# Designing a minibinder for a PPM-type phosphatase domain-containing protein

The target was a PPM-type phosphatase domain-containing protein from the FCB group.

Target sequence: MLSEKDLGCIRLRIHGGDYLVLYSNGIPEAINPSDELFGYERTTETVREACVEGISAEDLVERLMSKAREFAGEEPQADDMTCVVVKIEA

Starting binder: QSIKVAQPEAEDVAVEPVDESGEITIRLKKLKSKKLRRALRKAAEEIDKNESKPVLQFRGDKINILLIKQ

In silico complex, binder last:
Amino acid sequence: MLSEKDLGCIRLRIHGGDYLVLYSNGIPEAINPSDELFGYERTTETVREACVEGISAEDLVERLMSKAREFAGEEPQADDMTCVVVKIEA
Amino acid sequence: QSIKVAQPEAEDVAVEPVDESGEITIRLKKLKSKKLRRALRKAAEEIDKNESKPVLQFRGDKINILLIKQ
Repeated sequence: MLSEKDLGCIRLRIHGGDYLVLYSNGIPEAINPSDELFGYERTTETVREACVEGISAEDLVERLMSKAREFAGEEPQADDMTCVVVKIEA
Repeated sequence: QSIKVAQPEAEDVAVEPVDESGEITIRLKKLKSKKLRRALRKAAEEIDKNESKPVLQFRGDKINILLIKQ
């Protein structure tokens, strides 16, 4: 009965060319000096555009983090901004 | 297939290929978040049900998941 199960392991079916992005709320909730949020729309659009361009996972991380940081400027944030990008290359 | 994983610094998420079917396993090394695990499980179920959708998005309490299919 009690087996060595994969705690914290989830299986996903994804294929070549697909991107999987895990990101913290700190990215869409990034606040700029005008008290505006970066937002989920900008987050999704940034990722979607990168996927069309076919950039590497590393470049997508840098692009997303840079866009969120540039939006926020030096405004203090409530949560850390982080993401993980998984790209399946065929 | 090859799997490329990138993050701004070392994180507690590891991705490993599981088999030849293109399935992957996401393992959370240091962060045993039940909320993230639940979000990932829901994403897996939706992926199985919505094979034709180009964009799948799941919002969790602290971590969000976005899948862009080619």

All structures and binding outcomes here were predicted by computation, not measured in an assay.

## p.Arg59Val and p.Leu67Trp

This mutant had lower predicted affinity than the starting design, which remained the current lead. In strand 4, Val59 packed against target Tyr40 as arginine had. In strand 5, Trp67 kept leucine's contacts with target Ile14 and Leu20, reached Arg13 and hydrogen-bonded to Asp18. Binder Ile63 and Lys69 each lost a contact, so the bulky ring may have disturbed its neighbours.

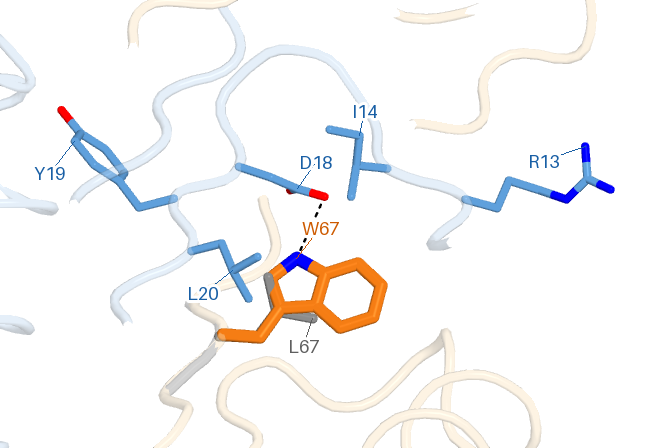
p.Leu67Trp near target Arg13, Ile14, Asp18 and Leu20, with the old side chain gray, the new one orange and target residues blue. Throughout, dashed lines are the polar contacts of just the one model drawn; the text counts only contacts that most of the models share.

## p.Ser2Lys and p.Leu28Thr

The modelled interaction became much stronger, and this mutant became the current lead. Position 2, in strand 1, and position 28, in a loop, kept their backbone hydrogen bonds to target Glu89 and Gly8, respectively. Lysine might complement the nearby glutamate, but no salt bridge appeared, and the local contacts did not explain the gain.

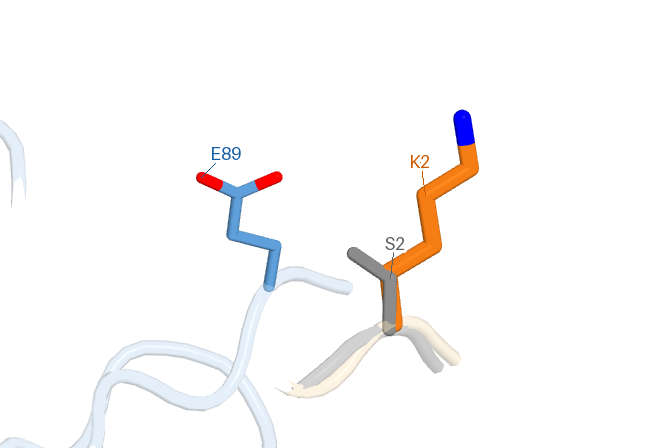
p.Ser2Lys beside target Glu89.

## p.Pro8Phe, p.Gly22Asp and p.Lys62Gly

Predicted affinity rose, and all three substitutions were carried forward. In strand 1, Pro8 had only grazed target Val84. Phe8 packed against target Met65 and Met81 and formed a backbone hydrogen bond with Cys83, plausibly because it supplied the amide hydrogen that proline lacks.

Loop residue Asp22, replacing a glycine with little contact, made a salt bridge to target Arg13 and a backbone bond to Ile14. Gly62, in another loop, kept the backbone bond to target Asn25.

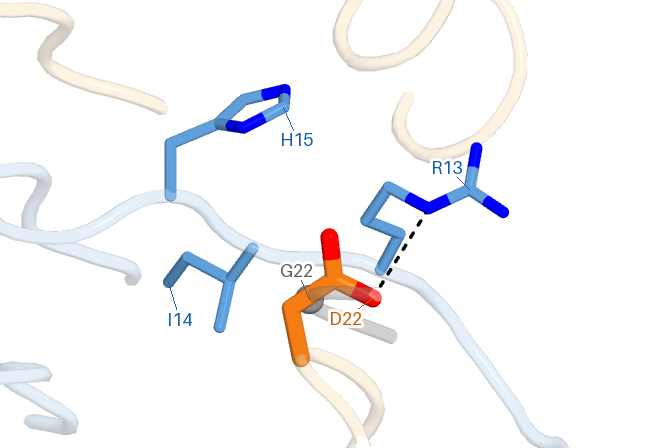
p.Gly22Asp near target Arg13, Ile14 and His15.

## p.Glu23Phe, p.Asp48Leu and p.Ile65Leu

By the model, this mutant was far less likely to bind than the current lead. Phe23, in strand 3, preserved glutamate's packing but lost its salt bridge to target Arg11. Leu48, in the helix, lost the bridge to target Arg13. Leu65, in strand 5, traded target Leu22 for Leu20. Removing two acids from beside the arginines seemed the likeliest cause.

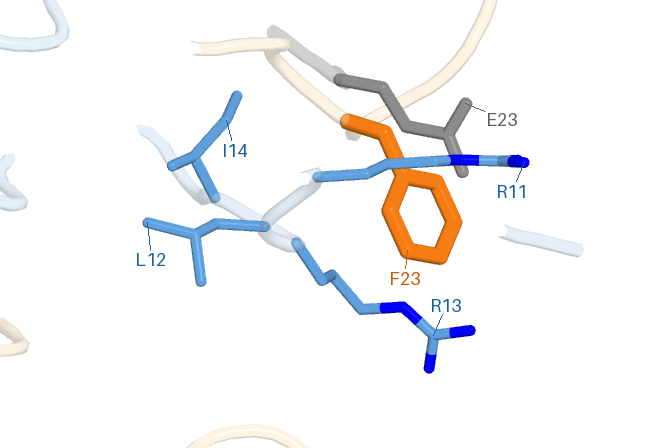
p.Glu23Phe beside target Arg11, Leu12 and Arg13.

## p.Asp22Pro and p.Leu66Phe

The pair was predicted to be harmful and was dropped. Pro22 kept its backbone bond to target Ile14, but both it and binder Asp48 lacked the earlier salt bridges to Arg13. In strand 5, Phe66 still touched target Thr44 and Val47 but lost Tyr23. Either lost charge pairing or a poorly fitting ring could have been responsible.

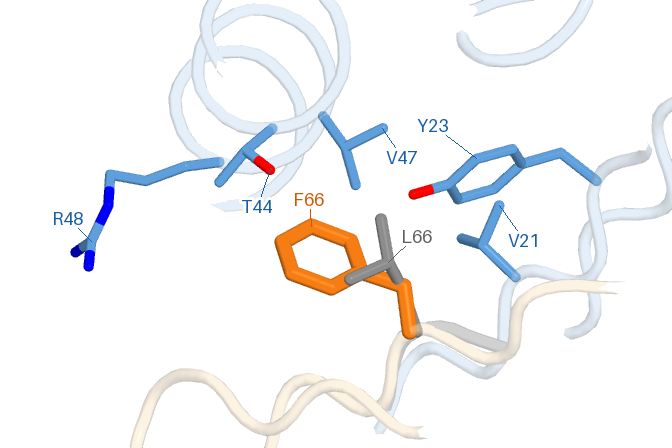
p.Leu66Phe near target Tyr23, Thr44 and Val47.

## p.Ile24Val, p.Arg27Pro and p.Lys69Met

Predicted affinity hardly moved, and the current lead stayed. In strand 3, Val24 matched isoleucine's packing against target Leu12 and Ile14, while Pro27 loosened the contact with Cys9. Near the C-terminus, Met69 lay against target Asp18 as lysine had. Neither positive charge appeared essential.

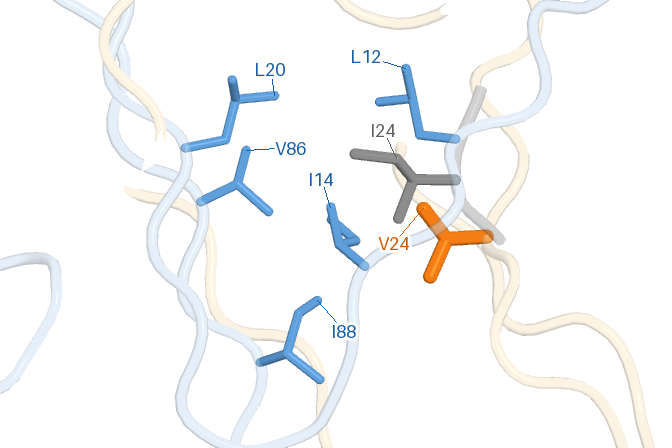
p.Ile24Val among target Leu12, Ile14, Leu20 and Val86.

## p.Val5Ile, p.Gln57Glu and p.Asn64Asp

This mutant was more likely to bind, by the model, and took over as the current lead. In strand 1, the larger Ile5 packed against target Val86, which valine had only brushed. Glu57, in strand 4, gave up a hydrogen bond to target Tyr23. Asp64, in strand 5, kept its backbone pairing with Tyr23 but swapped hydrogen bonds to that backbone and Asn25 for one to Tyr40. Closer packing and a carboxylate suited to a tyrosine hydroxyl may both have contributed.

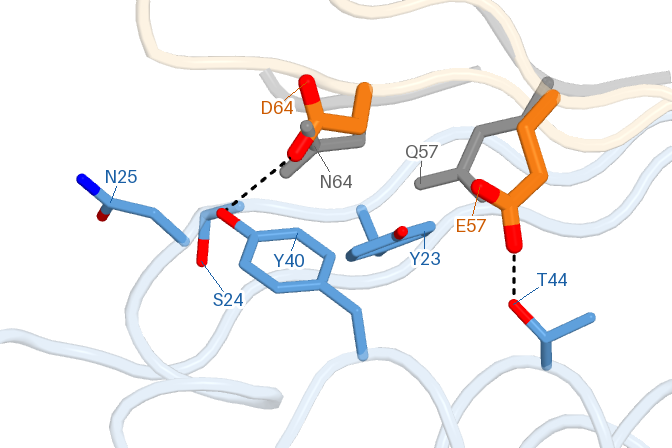
p.Asn64Asp and p.Gln57Glu near target Tyr23, Asn25 and Tyr40.

## p.Gln1Val, p.Lys2Leu and p.Arg59Met

The modelled interaction weakened, so none of these was kept. Positions 1, 2 and 59 retained their respective contacts with target Ile88, Glu89 and Tyr40, leaving the decline largely unexplained. Both mutants that replaced Arg59 had fared worse, though neither changed it alone.

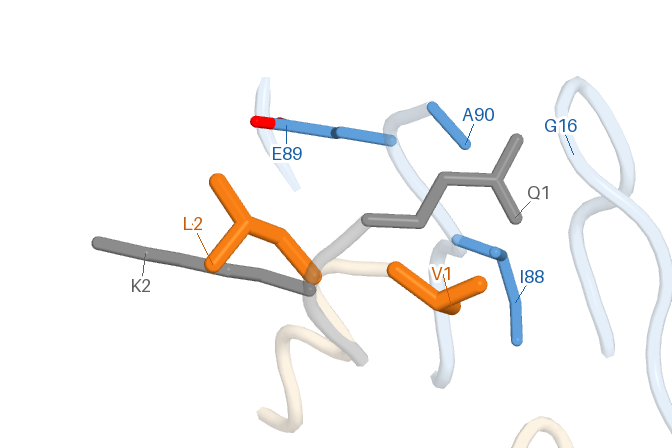
p.Lys2Leu and p.Gln1Val near target Ile88 and Glu89.

## p.Ile24Leu and p.Ile68Val

Predicted affinity fell below that of the current lead. Leu24 reproduced isoleucine's contacts with target Leu12 and Val86. At the end of strand 5, Val68 still touched target Tyr19 and Cys51 but no longer reached Val47. The shorter side chain probably left this hydrophobic patch less well filled, although leucine's weaker strand preference could also have mattered.

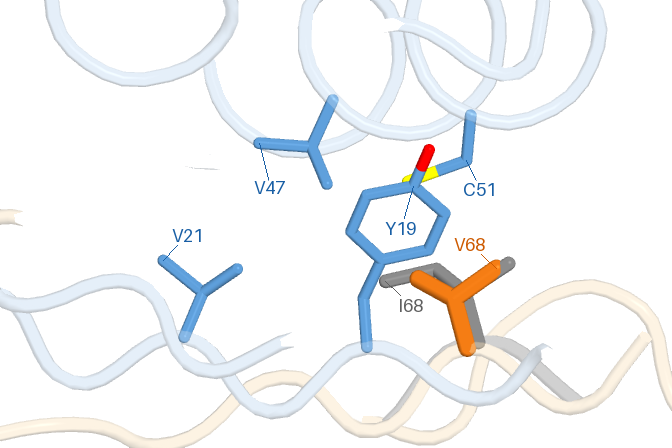
p.Ile68Val near target Tyr19, Val47 and Cys51.

## p.Gln7Arg, p.Ile24Leu and p.Ile47Ala

These substitutions were predicted to be harmful together and were discarded. Arg7, in strand 1, stayed against target Val84, while Leu24 exchanged packing on Leu12 and Val86 for Ile14. In the helix, Ile47 had covered target Leu12 through His15, whereas alanine made no lasting contact. That lost coverage was a plausible cause, though Leu24 also remained suspect.

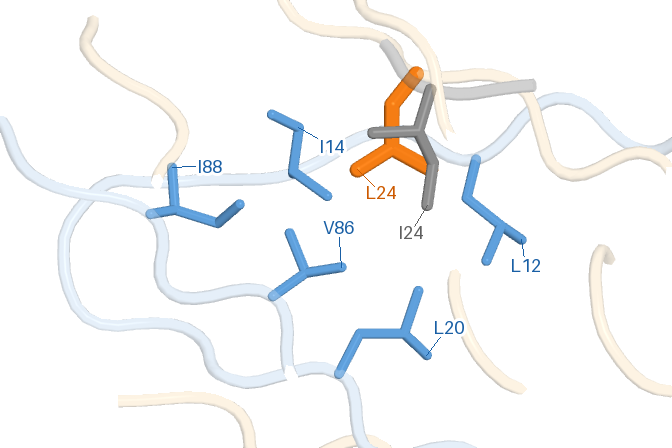
p.Ile24Leu among target Leu12, Ile14 and Val86.

## p.Ile5Leu and p.Glu9Trp

Predicted affinity dropped sharply, leaving the current lead in place. Leu5 only skimmed target Val86, where isoleucine had packed, suggesting that side-chain shape mattered. Loop residue Trp9 kept the backbone hydrogen bond to target Thr82 but gained no packing to offset its greasy ring.

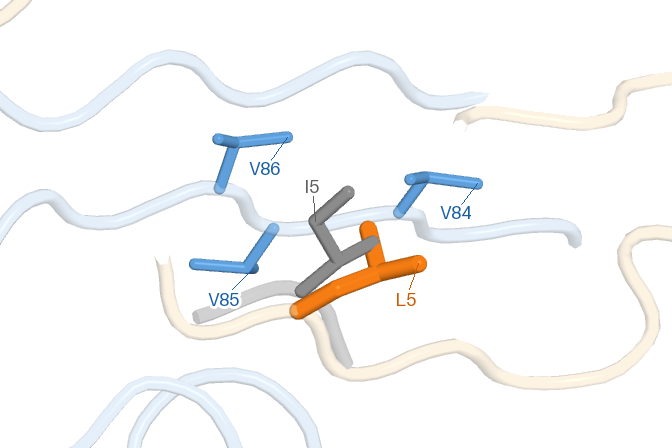
p.Ile5Leu beside target Val84, Val85 and Val86.

## p.Glu23Arg, p.Ile24Lys and p.Ile26Glu

The model made this mutant much less likely to bind, and it was set aside. The binder shifted, and all three strand 3 positions lost steady contact, including the salt bridge to target Arg11 and the backbone bonds to Leu12 and Ile10. Arg23 was probably repelled by the target's arginines, while charges at 24 and 26 would be costly to bury among hydrophobic residues.

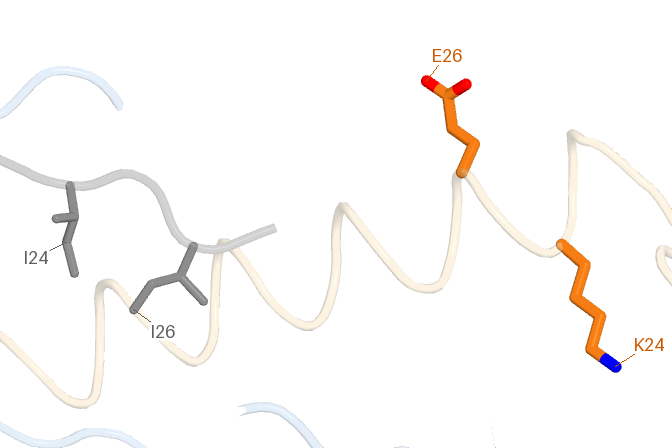
p.Ile24Lys and p.Ile26Glu, with the old binder laid onto the new pose and no target residue close enough to draw.

## p.Asp22Asn and p.Glu23Asp

This pair was predicted to be harmless but no help, and the current lead was retained. Asn22 lost the salt bridge to target Arg13 while keeping its backbone bond to Ile14. Asp23 bridged both Arg11 and Arg13, where glutamate had bridged only Arg11, and so may have compensated.

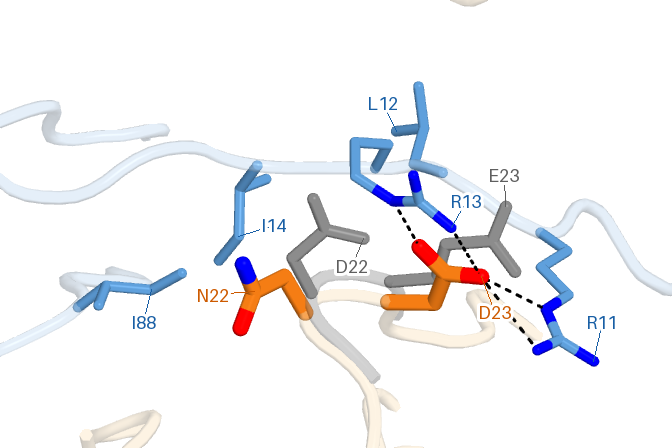
p.Glu23Asp and p.Asp22Asn near target Arg11, Arg13 and Ile14.

## p.Glu57His and p.Ile65Leu

The modelled interaction stayed about as strong, and neither substitution was adopted. Unlike the loosely placed glutamate, His57 hydrogen-bonded to target Tyr23 and packed against Tyr40, but binder Asp64 lost its bond to Tyr40. Leu65 added target Leu20 to its Leu22 contact. The gains and the loss may have cancelled.

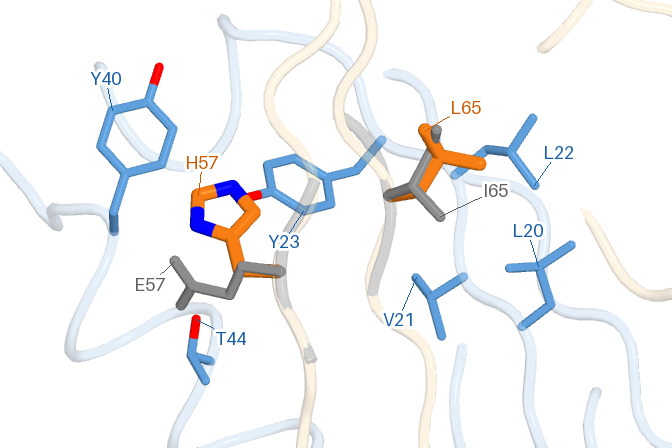
p.Ile65Leu and p.Glu57His near target Leu20, Leu22, Tyr23 and Tyr40.

## p.Ala6Gln, p.Ala10Val and p.Asp22Asn

Predicted affinity was far lower, so the current lead held. In strand 1, Gln6 kept alanine's contacts with target Ala57, Glu58 and Val85 and added Val61. Loop residue Val10 gained packing against target Val84, and Asn22 again lost its salt bridge. Because Asn22 had been tolerated alongside Asp23, crowding at position 6 or 10 seemed more likely to blame.

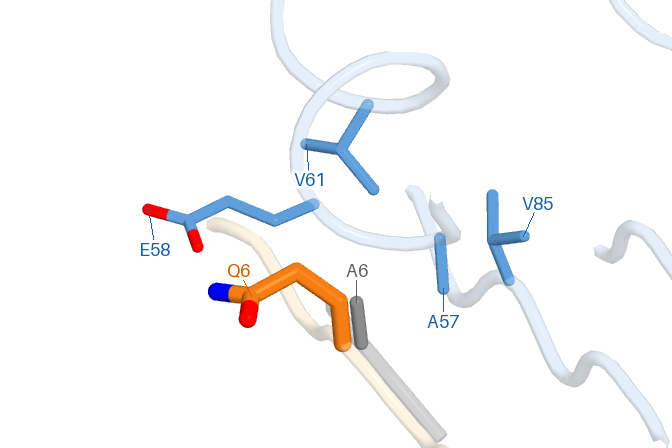
p.Ala6Gln beside target Ala57, Glu58, Val61 and Val85.

## p.Ile26Trp, p.Ile47Asn and p.Asp64Tyr

The modelled interaction became much weaker, and the mutant was rejected. Trp26 traded target Leu22 for Ile10, Leu12 and Leu20. Asn47 hydrogen-bonded to the backbone of target Arg13 but packed only against Leu12. Tyr64 kept its bond to target Tyr40 and spread over Ser24 and Asn25 as well. The rings may have been too large, or asparagine too polar to replace isoleucine.

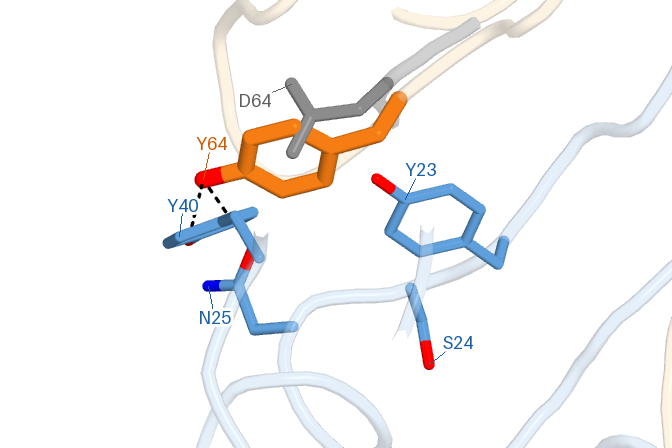
p.Asp64Tyr near target Tyr23, Ser24, Asn25 and Tyr40.

## What this target wants from a binder

The best design carried p.Ser2Lys, p.Val5Ile, p.Pro8Phe, p.Gly22Asp, p.Leu28Thr, p.Gln57Glu, p.Lys62Gly and p.Asn64Asp, and was predicted to bind far more strongly than the start.

Final binder: QKIKIAQFEAEDVAVEPVDESDEITIRTKKLKSKKLRRALRKAAEEIDKNESKPVLEFRGDGIDILLIKQ

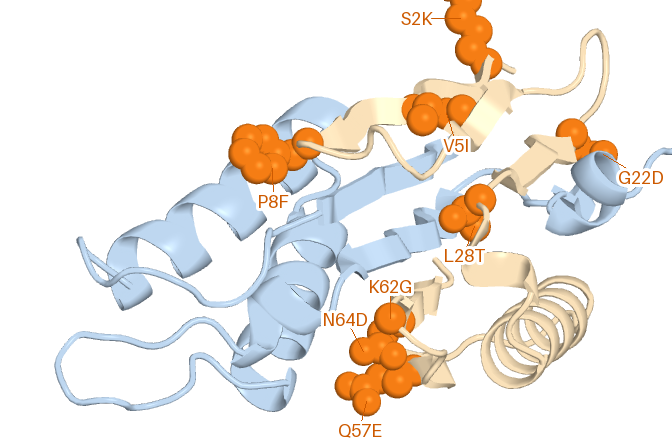
The final complex, with the target pale blue, the binder pale orange and side chains that differ from the start as orange spheres.

The predictions favored backbone pairing of binder strands 1, 3 and 5 with target Cys83–Glu89, Ile10–Leu12 and Tyr19–Tyr23, respectively. Although substitutions were always tested in groups, the pattern pointed to branched hydrophobic side chains: isoleucine at binder positions 5, 26, 47 and 68, isoleucine or valine at 24, and leucine at 66. It also supported phenylalanine at 8, alanine at 6 and 10, acids around 22, 23 and 48 facing target Arg11 and Arg13, and aspartate at 64 near Tyr40. Lys2 and Thr28 were worth keeping, for reasons that stayed unclear.

The predictions argued against burying charges at 24 and 26, removing the acid at 23, and adding bulky rings at 9, 26, 64, 66 or 67. Extra contacts alone did not ensure higher predicted affinity.